User: The target is a DUF3253 domain-containing protein from Novosphingobium.

Target sequence: MKVDQRGARSEIVVDAELVNWMLVRDIDPFDHAKVRVRLAGQILKDRLGRFADRSWIITSPVRSRRHLIAAGAVVRTHGSTYRLLRRSDREDLELD

Starting nanobody, numbered sequentially: EVQLVESGGGLVQAGGSLRLSCVASGIILGGDTMAWYRQPPGNERDWVATIYESLIFYADSVKGRFTVSRDNAKNTLYLQMNSLEPEDTATYYCWDGKANIWGQGTLVTVSS

The two are predicted to dock like this:
Amino acid sequence: MKVDQRGARSEIVVDAELVNWMLVRDIDPFDHAKVRVRLAGQILKDRLGRFADRSWIITSPVRSRRHLIAAGAVVRTHGSTYRLLRRSDREDLELD
Amino acid sequence: EVQLVESGGGLVQAGGSLRLSCVASGIILGGDTMAWYRQPPGNERDWVATIYESLIFYADSVKGRFTVSRDNAKNTLYLQMNSLEPEDTATYYCWDGKANIWGQGTLVTVSS
Repeated sequence: MKVDQRGARSEIVVDAELVNWMLVRDIDPFDHAKVRVRLAGQILKDRLGRFADRSWIITSPVRSRRHLIAAGAVVRTHGSTYRLLRRSDREDLELD
Repeated sequence: EVQLVESGGGLVQAGGSLRLSCVASGIILGGDTMAWYRQPPGNERDWVATIYESLIFYADSVKGRFTVSRDNAKNTLYLQMNSLEPEDTATYYCWDGKANIWGQGTLVTVSS
């Protein structure tokens, strides 16, 4: 699917917010050259009713678009869409 | 059918220890995120800990006292609870993120 050249966006439903978030780099066990990125953070305002506020969660992988992941961004994962608040003071994490 | 069953709860004196188990069937644990939650009597469910691979996060109220571990051969998630306090009294639930299912819970009562 191609991105609209005008950059116009439909309204994006935000499922929850993440605060104190950081990146988790997760290496594909079947292809070590492929790195999937997840988010770890404290969830807020979970509209899906899954988690209590301030629970630490680790999301499904971020979708494969190459956007800057920063405070204020809306980030889509395979499972949900998150608004990112203040980034963690912790270093980003790597697995395997 | 995917199922999680918690066990190991019971009555314990303050300062004591318990180890809770969460055994999965129909799914192999460790494919995604898992968590422990607890529900104190008459209160909402509180978050306790989250685990994904080697990453483990704990609620401030349990940090240093509770330890999450996993035995992949037994398809089991554990919660080791030390230095228990009356405020730890709750029904403890495990949650599996891959299947998005909860166990039935195991009651822990900590008496003073």

Reply: All structures and binding outcomes here are predictions, with no experimental measurements behind them.

User: The binder's F57, in CDR2, rests against target A40, W56 and I58. Would swapping the starting baseline for F57Q improve our hit?

Reply: No, a large predicted setback. No reliable pose emerges, probably because polar glutamine cannot replace the ring on this hydrophobic patch.

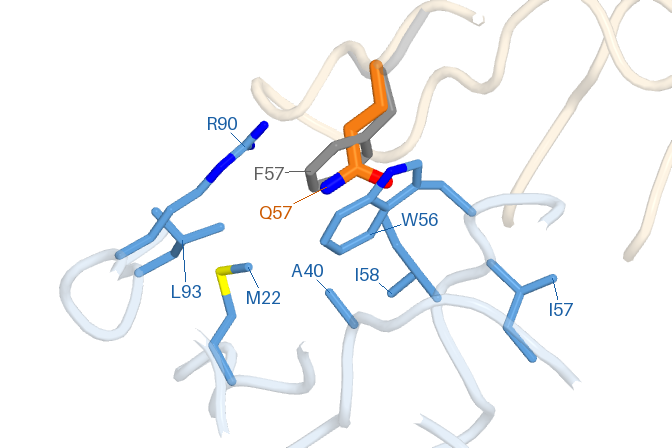
F57Q overlaid on the earlier pose near A40, W56 and I58, with the old side chain gray, the new orange and target residues blue. Throughout, dashed lines are the polar contacts of just the one model drawn; the discussion ignores those that don't recur across predictions.

User: S54, in CDR2, only grazes target L95. True or false: S54Q strengthens binding.

Reply: False; predicted binding is essentially unchanged. Glutamine leans more fully on L95, apparently to little benefit, so S54 stays.

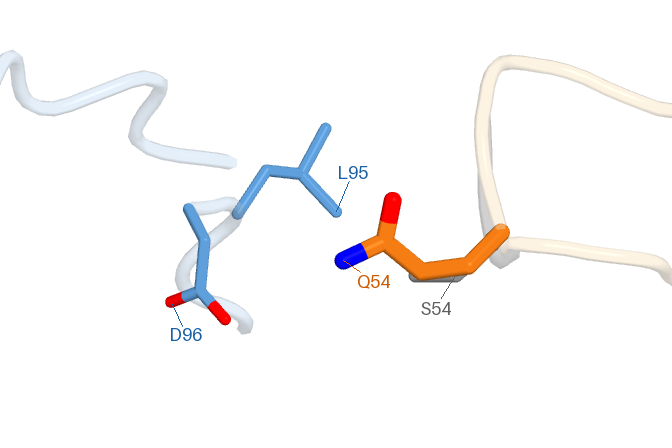
S54Q beside target L95 and D96.

User: Y52, in CDR2, hydrogen-bonds to target D26 and R38 and contacts I58 and L95. How does Y52V look with F57G, which removes the ring against W56?

Reply: Poor; predicted binding deteriorates sharply, with no dependable pose. Losing both rings likely strips away too much packing, though their shares cannot be separated.

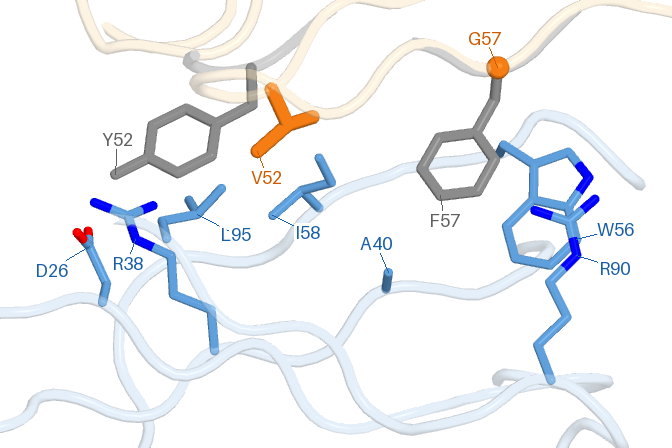
Y52V and F57G overlaid on the earlier pose near target R38, W56 and I58.

User: E53, in CDR2, touches target L95; G97, in CDR3, has no steady contact. Following E53I and G97M, how does the binder compare?

Reply: It is predicted to bind better and becomes the baseline. I53 keeps the L95 contact, and M97 reaches target T59 and S60, although binder Y37 loses its hydrogen bond to target S55. Either added nonpolar side chain could explain the gain.

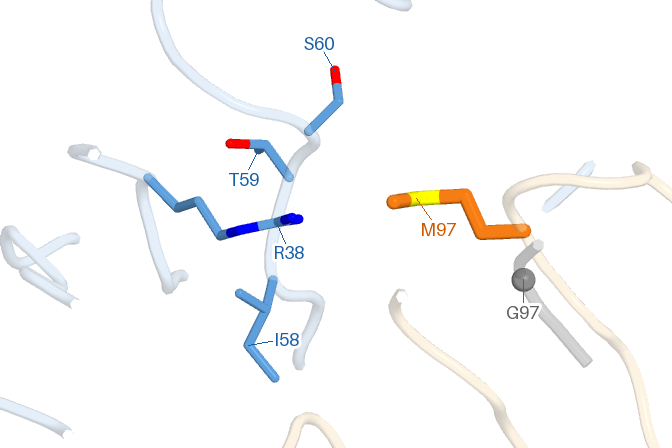
G97M near target T59 and S60.

User: S54 skims target L95, while L55, also in CDR2, sits against I58 and L93. Is S54W with L55F stronger or weaker?

Reply: Weaker, by prediction. W54 still hardly reaches L95, and F55 contacts L93 and L95 but leaves I58. The extra bulk may fit poorly.

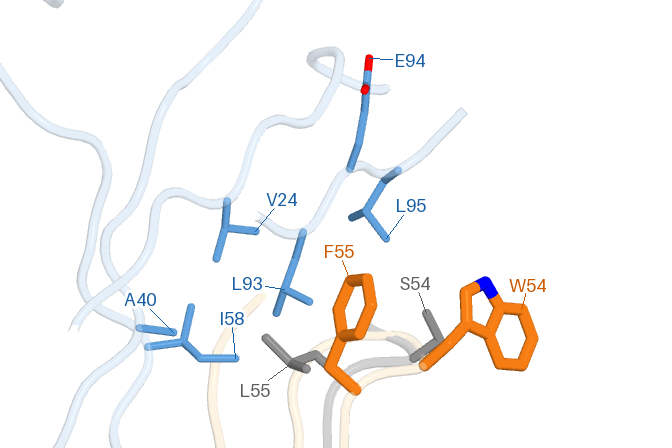
S54W and L55F near target I58, L93 and L95.

User: G31, in CDR1, brushes target R38, and F57 covers A40, W56 and I58. How does G31A with F57S fare?

Reply: Far worse in the model, without a trustworthy pose. Losing F57 is the likelier cause, given F57Q, but G31A may contribute.

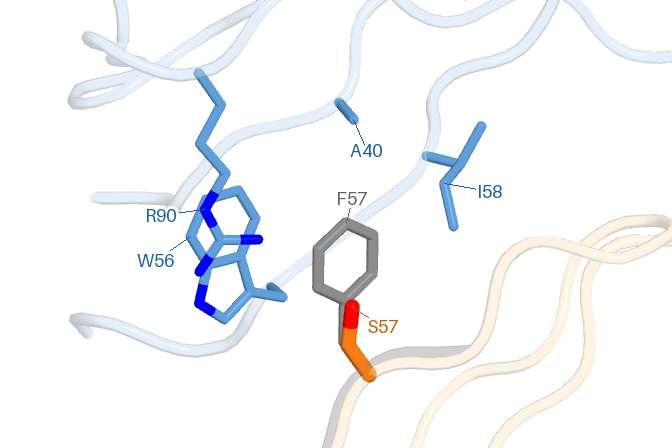
F57S overlaid on the earlier pose near target A40, W56 and I58.

User: Y52 hydrogen-bonds to target D26 and R38 and lies against I58 and L95. Would Y52N improve on the baseline?

Reply: No, a predicted setback. Asparagine keeps I58 and L95 but loses D26 and R38, presumably being too short to span the site.

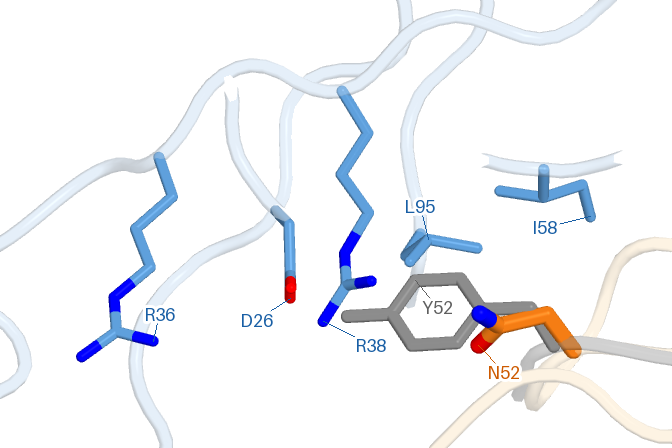
Y52N among target D26, R38, I58 and L95.

User: W95, in the binder's CDR3, rests on target F51. True or false: W95Y strengthens binding.

Reply: True, predicted binding improves, and this design becomes the baseline. Tyrosine retains F51 and hydrogen-bonds to target R50, which may explain it. Elsewhere, binder Y37 regains its bond to S55, while binder D32 loses its salt bridge to R38 and T33 its bond to the I58 backbone.

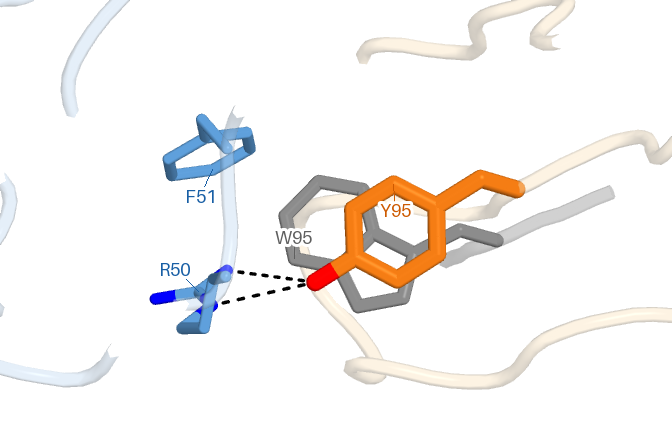
W95Y beside target R50 and F51.

User: L55 touches target I58 and L93; F57 touches A40, W56, I58 and R90. How does L55I with F57R look?

Reply: Poor; predicted binding drops steeply. I55 adds W56 and L95, but R57 keeps only its packing against W56 and brings positive charge near target R90. Repulsion and lost packing are plausible causes, though neither edit is isolated.

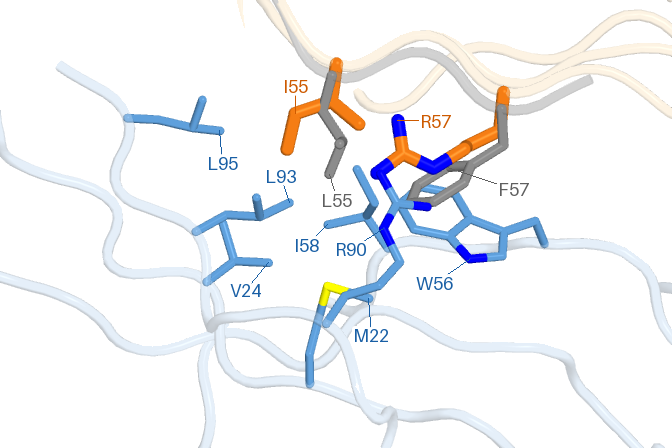
L55I and F57R near target W56, I58 and R90.

User: Following L55F alone, replacing the leucine against target I58 and L93, how does the binder compare?

Reply: It is predicted to bind worse. F55 again trades I58 for L95, and binder Y52 loses its bond to D26 and its packing against R38. The ring may disturb its neighbor.

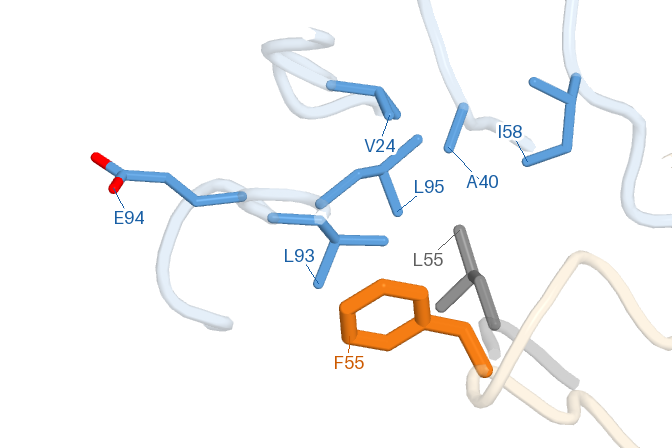
L55F near target I58, L93 and L95.

User: T50, in CDR2, nestles against target W56 and hydrogen-bonds to its backbone. Is T50E stronger or weaker than the baseline?

Reply: Much weaker in the prediction, with no settled pose. A longer, charged side chain probably cannot fit this close approach to the target's strand.

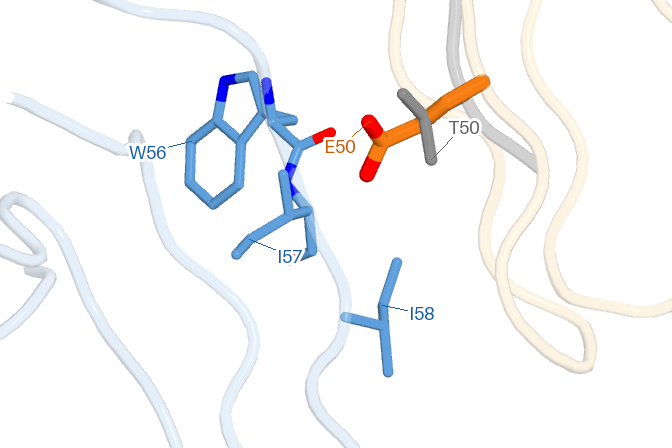
T50E overlaid on the earlier pose near target W56, I57 and I58.

User: Y52 spans target D26, R38, I58 and L95, and I53 touches L95. How does Y52R with I53Y fare?

Reply: It is predicted to fare far worse. R52 forms a salt bridge with D26 but approaches positively charged R38, and Y53 only skims D26. Both leave L95, so repulsion and lost packing may outweigh the bridge.

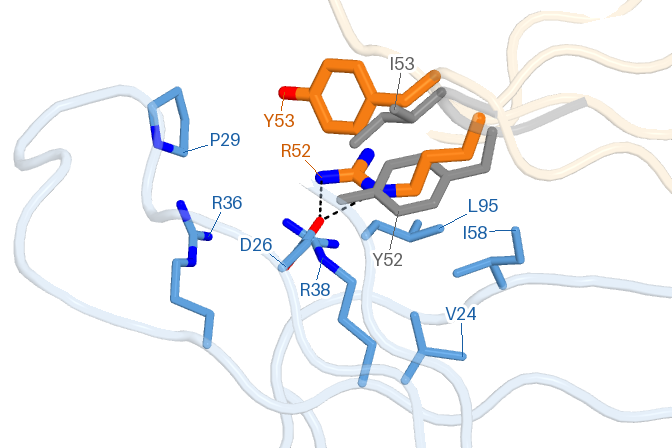
Y52R and I53Y near target D26, R38 and L95.

User: Would T50Y, replacing the threonine bonded to target W56's backbone, improve our hit?

Reply: No, a large predicted setback, with no credible pose. Tyrosine offers a hydroxyl too, but like glutamate it is probably too large here.

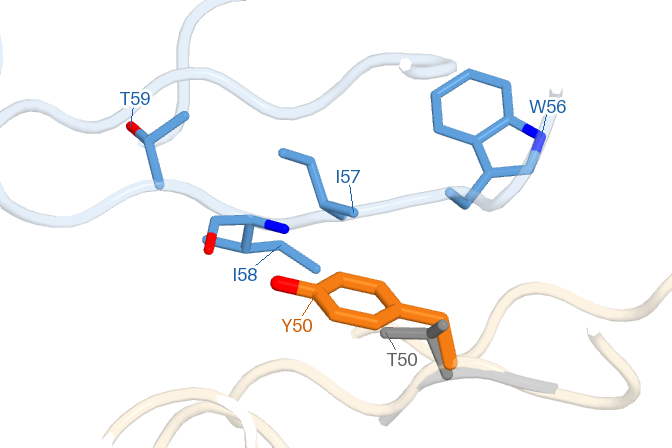
T50Y overlaid on the earlier pose near target W56, I57 and I58.

User: T33, in CDR1, contacts target I58, and Y52 bonds to D26 and R38. True or false: T33D with Y52F strengthens binding.

Reply: False; predicted binding gets much weaker, and the pose is unresolved. Charge beside hydrophobic I58 could be responsible, as could the missing tyrosine hydroxyl.

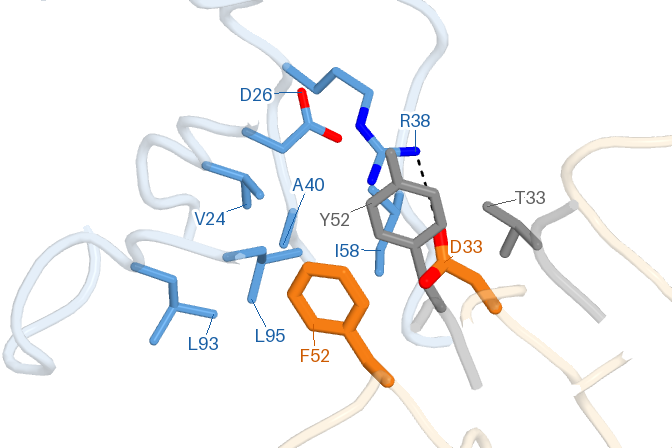
T33D and Y52F near target D26, R38 and I58.

User: How does T33M look, replacing that same threonine against target I58?

Reply: Promising: predicted binding improves, making this the baseline. Methionine reaches both I57 and I58, while binder L55 shifts from I58 to V24 and L95. Y52 loses both hydrogen bonds, so broader hydrophobic contact seems to compensate.

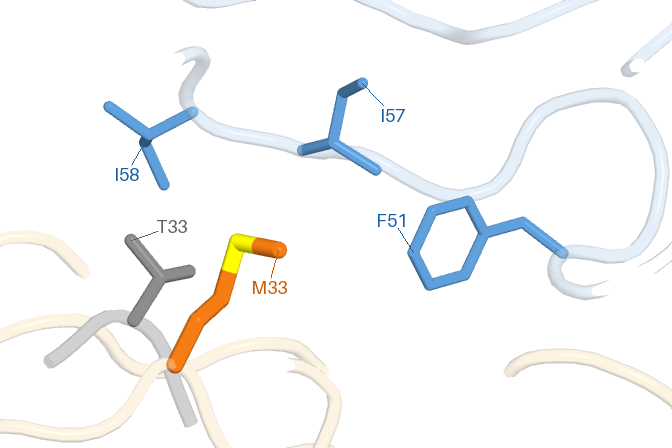
T33M beside target I57 and I58.

User: M97 now lies against target F51. Following M97L, how does the binder compare?

Reply: It is predicted to bind worse, so M97 stays. Leucine keeps F51, but binder T50 loses its packing against W56. Branching may shift the fit, though the contacts leave the cause unclear.

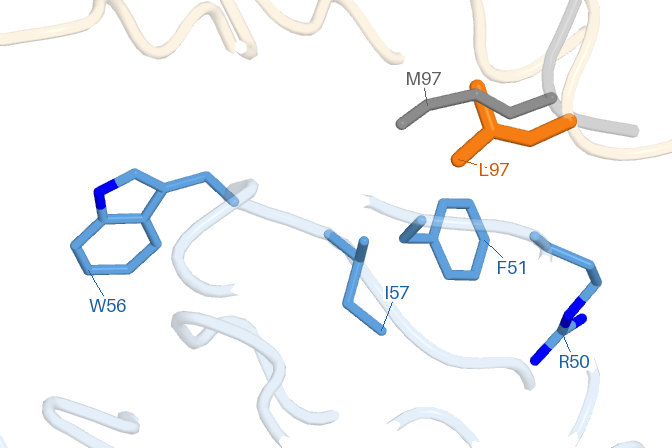
M97L near target F51 and W56.

User: Which design is best overall, and what does this target want?

Reply: The best carries T33M, E53I, W95Y and G97M. It has a confidently modelled interface and is predicted to bind far better than the start.

Final sequence: EVQLVESGGGLVQAGGSLRLSCVASGIILGGDMMAWYRQPPGNERDWVATIYISLIFYADSVKGRFTVSRDNAKNTLYLQMNSLEPEDTATYYCYDMKANIWGQGTLVTVSS

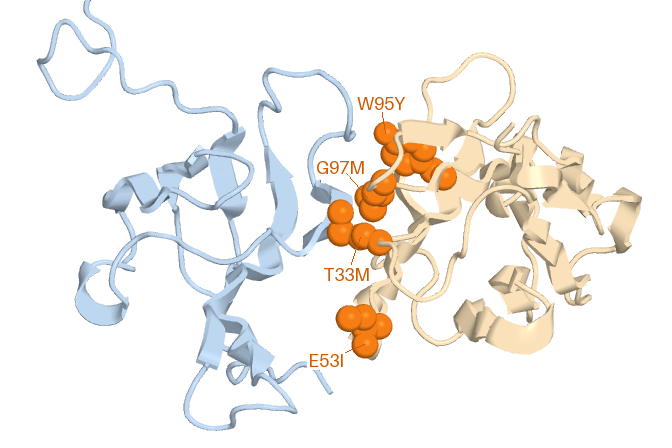
The final complex, target pale blue and binder pale orange, with changed side chains as orange spheres.

The predictions favor hydrophobic coverage of the target's W56–I58 strand and its L93–L95 loop. On the binder, that means aromatic F57 against W56 and I58, Y52 against I58 and L95, and flexible M33 across I57 and I58. Aliphatic L55 and I53 meet L95, although I53's benefit is never isolated. Small T50 bonds to W56's backbone, framework Y37 and W47 hold S55 and W56, and Y95 and M97 cover F51.

They disfavor large side chains at 50, phenylalanine at 55, leucine at 97, and shortening Y52 to asparagine. Every design replacing F57 does much worse. Arginine facing target R38 or R90 and aspartate at 33 also look risky, though they appear only in paired edits.